Student: The target is ClpC1, the ATP-binding subunit of the Clp protease from Actinomycetota: MFERFTERARQVVVLAQEEARDLKHNYIGTEHLLLGLLREGDGVAARVLSALDVSLEDVRGTIMRIVGEGEHESQGQIPFTPRAKKVLELALREALSLGHNYIGTEHILLGLVRESEGVAARVLADLEADADRIRQEVMRVLSGPSRRPRQEGVQGSRPVRPQSHPVCGG

The starting design is a 71-residue minibinder: MTFDEIREEIMLVFFLIELNLYLAQYNGMKAAGGSRGRRRRVRRAYRRAMRRTNREYNRLMRAVDEAEAAQ

Predicted structure:
């Protein structure tokens, strides 16, 4: 399963943990996943957010206003919140729905916009980057010319969907 | 719950387990710093945990296939 994560998508999750640690939060929330997408900087998600004028600086400032800094630097592994877990589950479902055999930064972003109750959803709404705008821009970028690196969004040879059964509902 | 829905739930559970193993490796490598011995132990533990996780994933998926074939 994890081998289907692109290198950039893996980096997003690492950077999300680093953002939570830097803010002294003892959890990885949806806001940290959003920061991770922007800090990664080069994937489809980062390009989509840039096209919609969503900057790391604006997002970081908005997060600080909403949740602030924590009190103590976390040691070791920082757990995902239930909403951040939901975002990652929705990312997998978005990849499956699109027929993609990989989980890229664009799928994490699509999961973020589908999870509508977390801090990331609030931040994106404040910056006027709503779910419909983001989904449209993701689809535009993915359907663009082959000027994009071919390996973006692909990691290794294993597909997202198991070969042993169709994924379509019951 | 259909058998396909059960398979998707297994996929989601193991997706998150493997992601947490990856982060544990990253944190362990960072904590190990320049120590070759500690880095080697972190990498070995990660590979062992991933192999066990993959075996359990495959075992569960086979069990679902067998249950479906038996109905």
């Amino acid at each position: 399963m994890f081998e289907r994560f692109t290198e950039r998508a893996r980096q997003v999750v690492v950077l999300a943990q680093e953002e939570a640690r830097d803010l002294k939060h003892n959890y990885i929330g949806t806001e940290h996943l959003l920061l991770g997408l922007l800090r990664e900087g080069d994937g489809v998600a980062a390009r989509v957010l840039s096209a919609l004028d969503v900057s790391l600086e604006d997002v970081r400032g908005t997060i600080m206003r909403i949740v602030g800094e924590g009190e103590h630097e976390s040691q070791g592994q920082i757990p995902f919140t239930p909403r951040a877990k939901k975002v990652l589950e929705l990312a997998l479902r978005e990849a499956l729905s699109l027929g993609h055999n990989y989980i890229g930064t664009e799928h994490i972003l699509l999961g973020l916009v589908r999870e509508s109750e977390g801090v990331a959803a609030r931040v994106l709404a404040d910056l006027e980057a709503d779910a419909d705008r983001i989904r449209q821009e993701v689809m535009r970028v993915l359907s663009g010319p082959s000027r994009r690196p071919r390996q973006e969004g692909v990691q290794g040879s294993r597909p997202v969907r198991p070969q042993s059964h169709p994924v379509c509902g019951g | 719950m259909t058998f396909d829905e059960i398979r998707e739930e297994i996929m989601l559970v193991f997706f998150l387990i493997e992601l947490n193993l990856y982060l544990a490796q990253y944190n362990g490598m960072k904590a190990a710093g320049g120590s070759r011995g500690r880095r080697r132990r972190v990498r070995r533990a990660y590979r062992r945990a991933m192999r066990r996780t993959n075996r359990e994933y495959n075992r569960l998926m086979r069990a679902v296939d067998e249950a479906e074939a038996a109905q």

How does it sit?

Tutor: Every structure and binding outcome here is computed, not measured. The binder's first helix lays F15, L16, L19 and L23 across a hydrophobic surface that includes the target's F5, V13, F80 and L88, with salt bridges toward either end. Its second helix touches the target's N-terminus. Each round makes swaps in the parent, the best binder so far.

Student: First come F to V at position 15 and L to D at position 23. F15 touches the target's F5, L88, L92 and I103, and L23 its V13, V14 and F80. Should I worry about binding?

Tutor: Yes, it is predicted to worsen greatly, and no reliable pose emerges. Shrinking one hydrophobic contact and putting charge into another could both hurt.

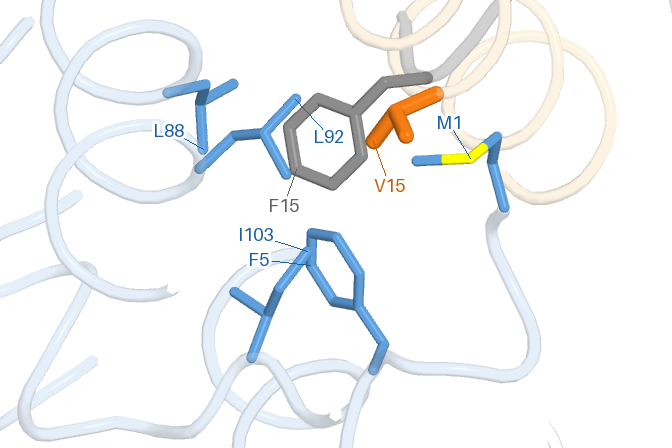
F to V at position 15, overlaid on the parent's pose near target F5, L88, L92 and I103, with the old side chain gray, the new orange and the target blue. These views use one predicted model apiece and draw its polar contacts as dashes; the text goes by what most predictions agree on, which may be fewer bonds.

Student: Next are R to S at position 7, which has no steady contact, and L to Y at position 23, against target V13, V14 and F80. Is the interaction likely to be reinforced?

Tutor: No, likely badly undermined, again without a dependable pose. Both rounds replace L23, suggesting that its site suits a moderate-sized aliphatic side chain, though neither isolates it.

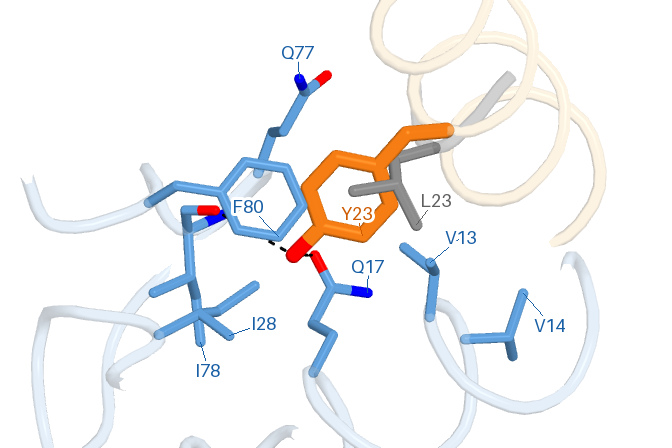
L to Y at position 23, near target V13, V14 and F80.

Student: Binder Q25 makes no lasting contact. Sort Q to Y at position 25: stronger, weaker or no change?

Tutor: Essentially no predicted change, so the parent stays. Tyrosine finds no steady partner either, which probably explains it.

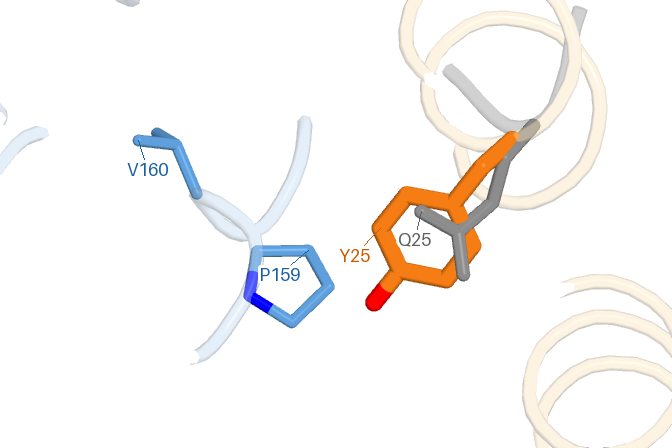
Q to Y at position 25, with target P159 and V160.

Student: With F to R at position 15, replacing the ring against target F5, L88, L92 and I103, does the binder hold on as well?

Tutor: Yes, and even better in the prediction, making this the parent. The pose shifts, and arginine lies against target R4, F5 and I103, hydrogen-bonding to the backbone of E3. Binder N54 also bonds to target R4. These bonds may outweigh having two positive charges close together.

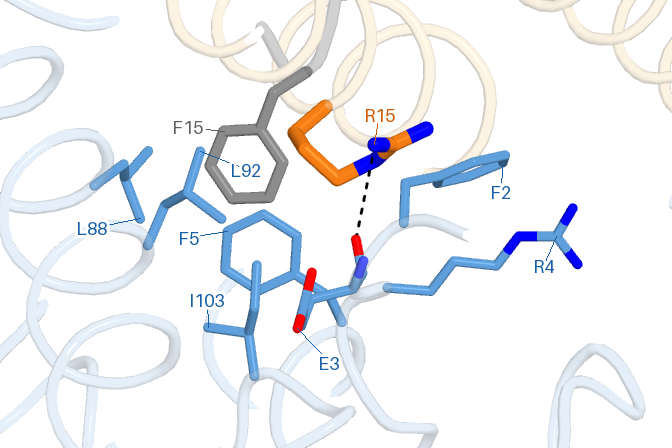
F to R at position 15, near target E3, R4, F5 and I103.

Student: Binder E8 forms a salt bridge with target R93 and touches L96, while N27 hydrogen-bonds to target Q17 and R21. Would E to G at position 8 with N to K at position 27 strengthen the grip?

Tutor: No, the modelled grip weakens sharply and the placement becomes uncertain. Glycine removes the bridge and may loosen the helix, while lysine may repel target R21. Either could be responsible.

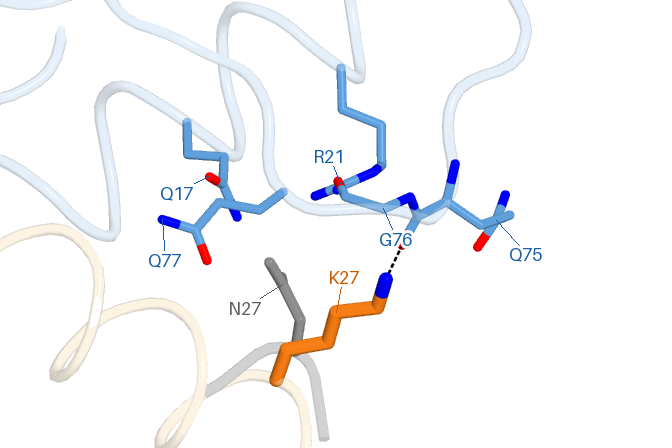
N to K at position 27, near target Q17, R21 and Q77.

Student: Now R to I at position 15, beside target E3, R4, F5 and I103, and Y to F at position 57, on the second helix, grazing target F2. Should I fear for binding?

Tutor: No, it is expected to improve, and both swaps carry forward. I15 contacts target R4, F5, L92 and I103, and F57 rests against F2. Binder E18 gains a hydrogen bond to the target's F5 backbone and a salt bridge with R10. Relieving repulsion near target R4 may help, but neither swap can take sole credit.

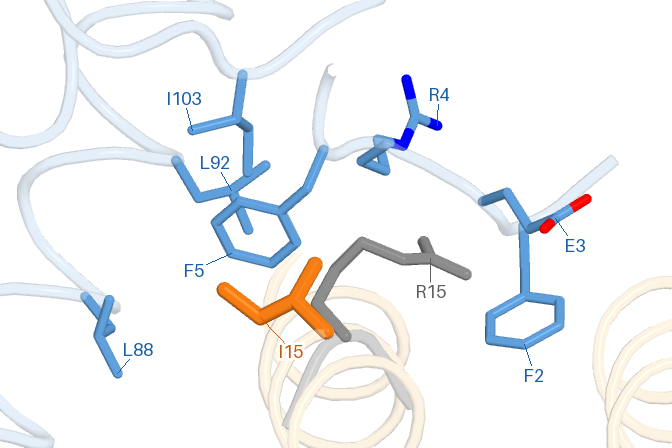
R to I at position 15, near target R4, F5, L92 and I103.

Student: Binder L19 sits among target F5, V13, F80 and L88. Is L to F at position 19 likely to reinforce the interaction?

Tutor: No, it is predicted to undermine it severely. The ring keeps those neighbours, but binder E18 loses its bond to the target's F5 backbone. Perhaps the extra bulk nudges the helix out of position.

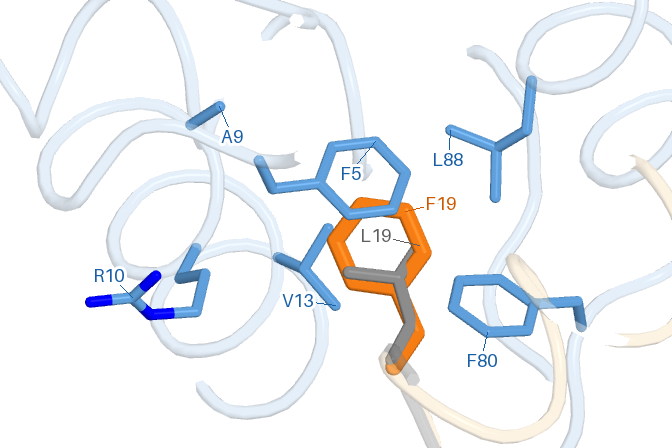
L to F at position 19, among target F5, V13, F80 and L88.

Student: Binder I15 touches target R4, F5, L92 and I103. Which bin takes I to Y at position 15: stronger, weaker or unchanged?

Tutor: Much weaker, as computed. Tyrosine loses target R4, binder L16 leaves target K85, and binder E18 lets go of target F5. Since arginine also outperforms phenylalanine here, a rigid aromatic ring seems an awkward fit.

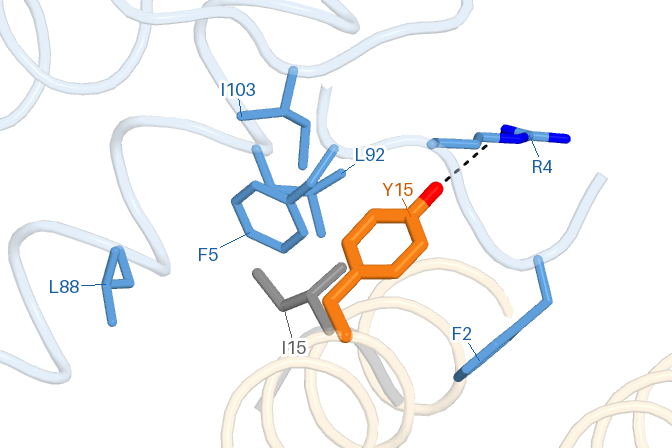
I to Y at position 15, near target F5, L92 and I103.

Student: Binder E18 touches target F2, E3 and F5, bonds to the R4 and F5 backbone, and pairs with R10. Binder T53 touches target F2. After E to L at position 18 and T to M at position 53, is the hold as good?

Tutor: No, the predicted hold is far poorer. Both new residues touch target F2, and leucine also F5, but its side chain cannot form hydrogen bonds or a salt bridge. That is the likelier cause, although methionine may contribute.

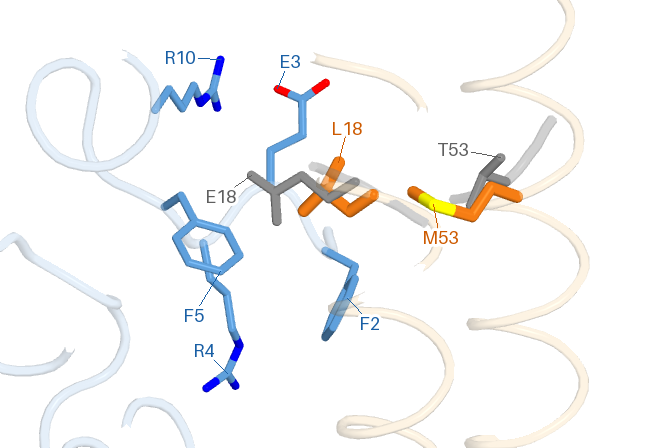
E to L at position 18 and T to M at position 53, near target F2, R4, F5 and R10.

Student: Binder E8 pairs with target R93 and touches L96, while E9 only brushes R93. Would E to L at position 8 with E to W at position 9 tighten the grip?

Tutor: No, computed binding stays roughly level, and neither is kept. L8 lies against target L92 and R93, while W9 finds no steady partner. Hydrophobic contact may compensate for the lost bridge.

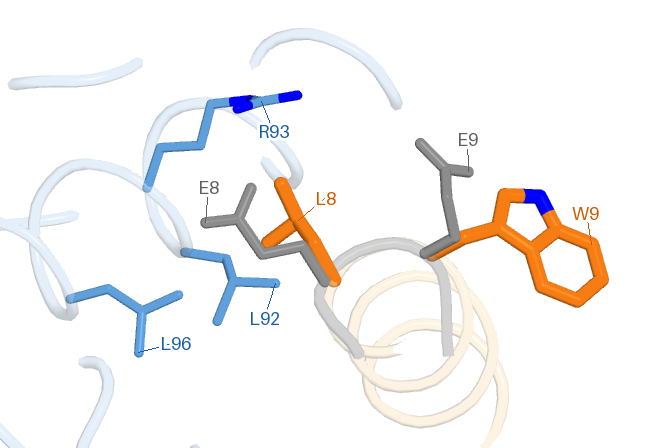
E to L at position 8 and E to W at position 9, with target L92, R93 and L96.

Student: Binder M11 touches target L96, and Y26 touches target V14 and hydrogen-bonds to the target's E18. Should M to W at position 11 with Y to R at position 26 worry me?

Tutor: Yes, binding is predicted to worsen. W11 meets target R4 and L92 instead, and R26 keeps only V14. The target's E18 loses both the tyrosine and its salt bridge with binder K30, plausibly part of the cost, though the swaps are not separated.

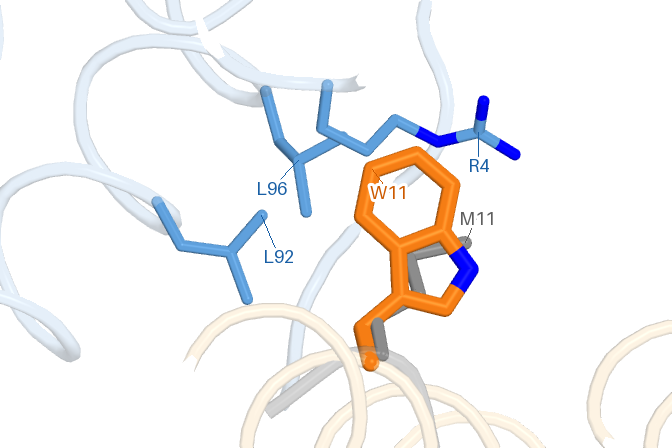
M to W at position 11, near target R4, L92 and L96.

Student: Take L to A at position 19, amid target F5, V13, F80 and L88, and M to E at position 50, against target F2 and E3. Is the interaction likely reinforced?

Tutor: No, likely undermined. Alanine reaches only target F80, E50 puts negative charge beside target E3, and binder E18 loses its bonds to target F5 and R10. An underfilled pocket and repulsion may both matter.

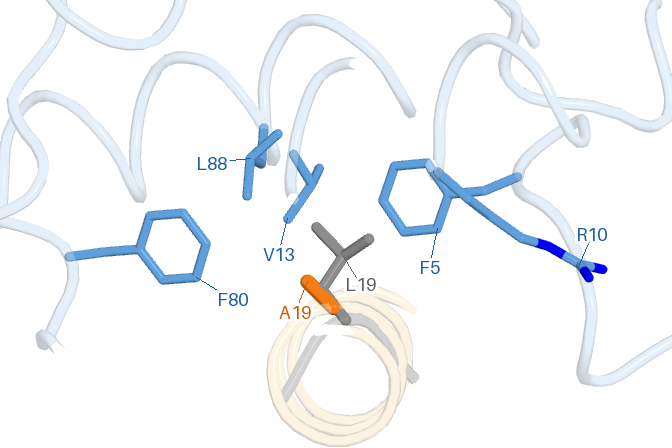
L to A at position 19, among target F5, V13, F80 and L88.

Student: Binder L12 touches target E89 and L92, and T53 touches target F2. How would you sort L to V at position 12 with T to A at position 53: stronger, weaker or unchanged?

Tutor: Stronger by prediction, so this becomes the parent. V12 retains only target E89, and A53 still meets F2. The contacts don't explain the gain.

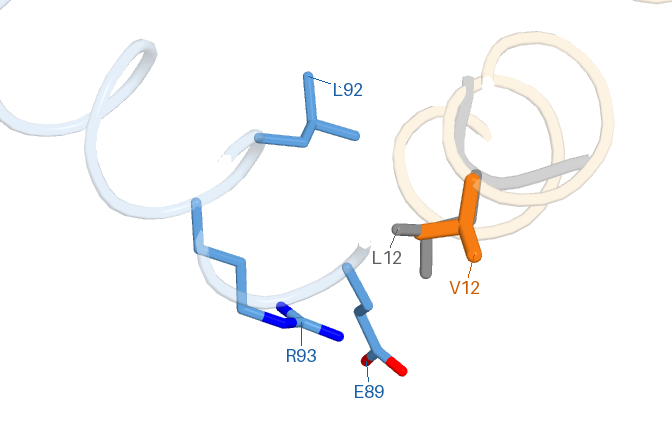
L to V at position 12, near target E89, L92 and R93.

Student: Does the binder hold as well with A to T at position 53, restoring threonine where alanine touches target F2?

Tutor: Yes, about as well in the model, and the parent keeps alanine. Threonine makes the same contact. This points to valine as the likelier source of the previous gain.

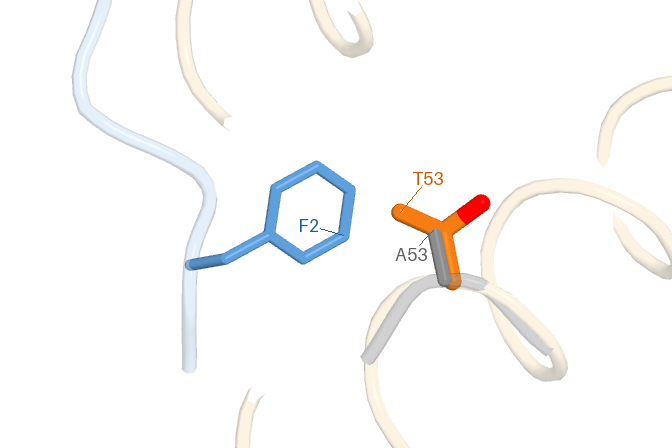
A to T at position 53, beside target F2.

Student: Binder F14 touches target F2, and L16 touches target K85 and L88. Would F to Y at position 14 with L to M at position 16 strengthen the grip?

Tutor: No, predicted binding stays about where it is, so neither is kept. Y14 still meets target F2, while M16 trades K85 for F80, which binder L19 gives up. Contact seems to be redistributed rather than added.

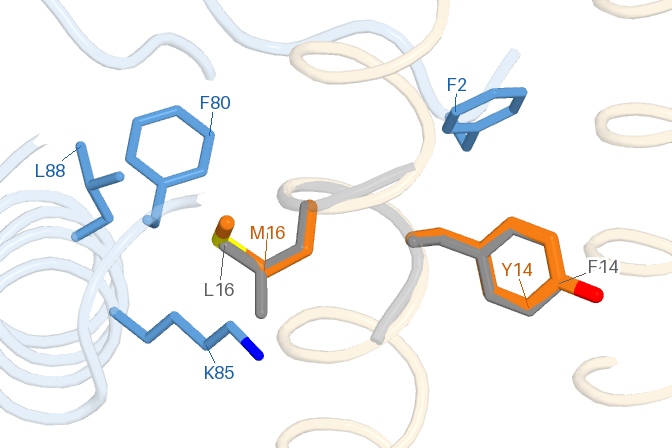
L to M at position 16 and F to Y at position 14, near target F2, F80, K85 and L88.

Student: Which design is best overall?

Tutor: The one with V12, I15, A53 and F57, predicted to bind far better than the start, with a confidently modelled interface: MTFDEIREEIMVVFILIELNLYLAQYNGMKAAGGSRGRRRRVRRAYRRAMRRANREFNRLMRAVDEAEAAQ

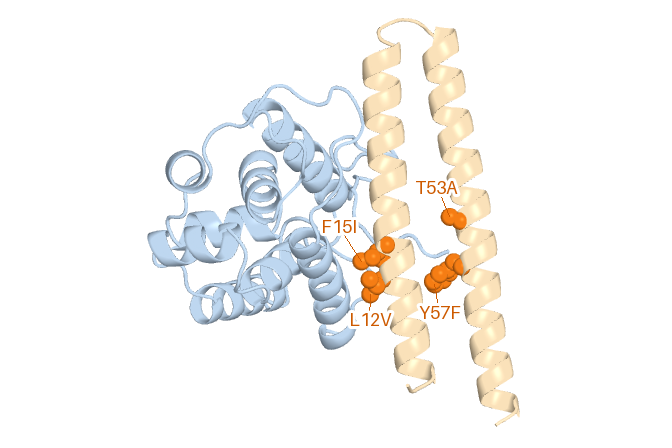
The final complex, with the target pale blue, the binder pale orange and side chains that differ from the start as orange spheres.

Student: So what does this target want from a binder?

Tutor: The predictions favor medium-sized aliphatic side chains at binder positions 15, 19 and 23, covering the target's F5, V13, F80, L88 and I103. They favor glutamate at 18, for the target's N-terminal backbone and R10, and apparently valine at 12. Binder Y26 and N27 supply hydrogen bonds, while F14, M50, A53 and F57 surround target F2.

They argue against aromatic rings at 15 and 19. Less certainly, because those swaps come in pairs, they also disfavor alanine at 19, aspartate or tyrosine at 23, leucine at 18, positive charge at 26 or 27, and negative charge at 50.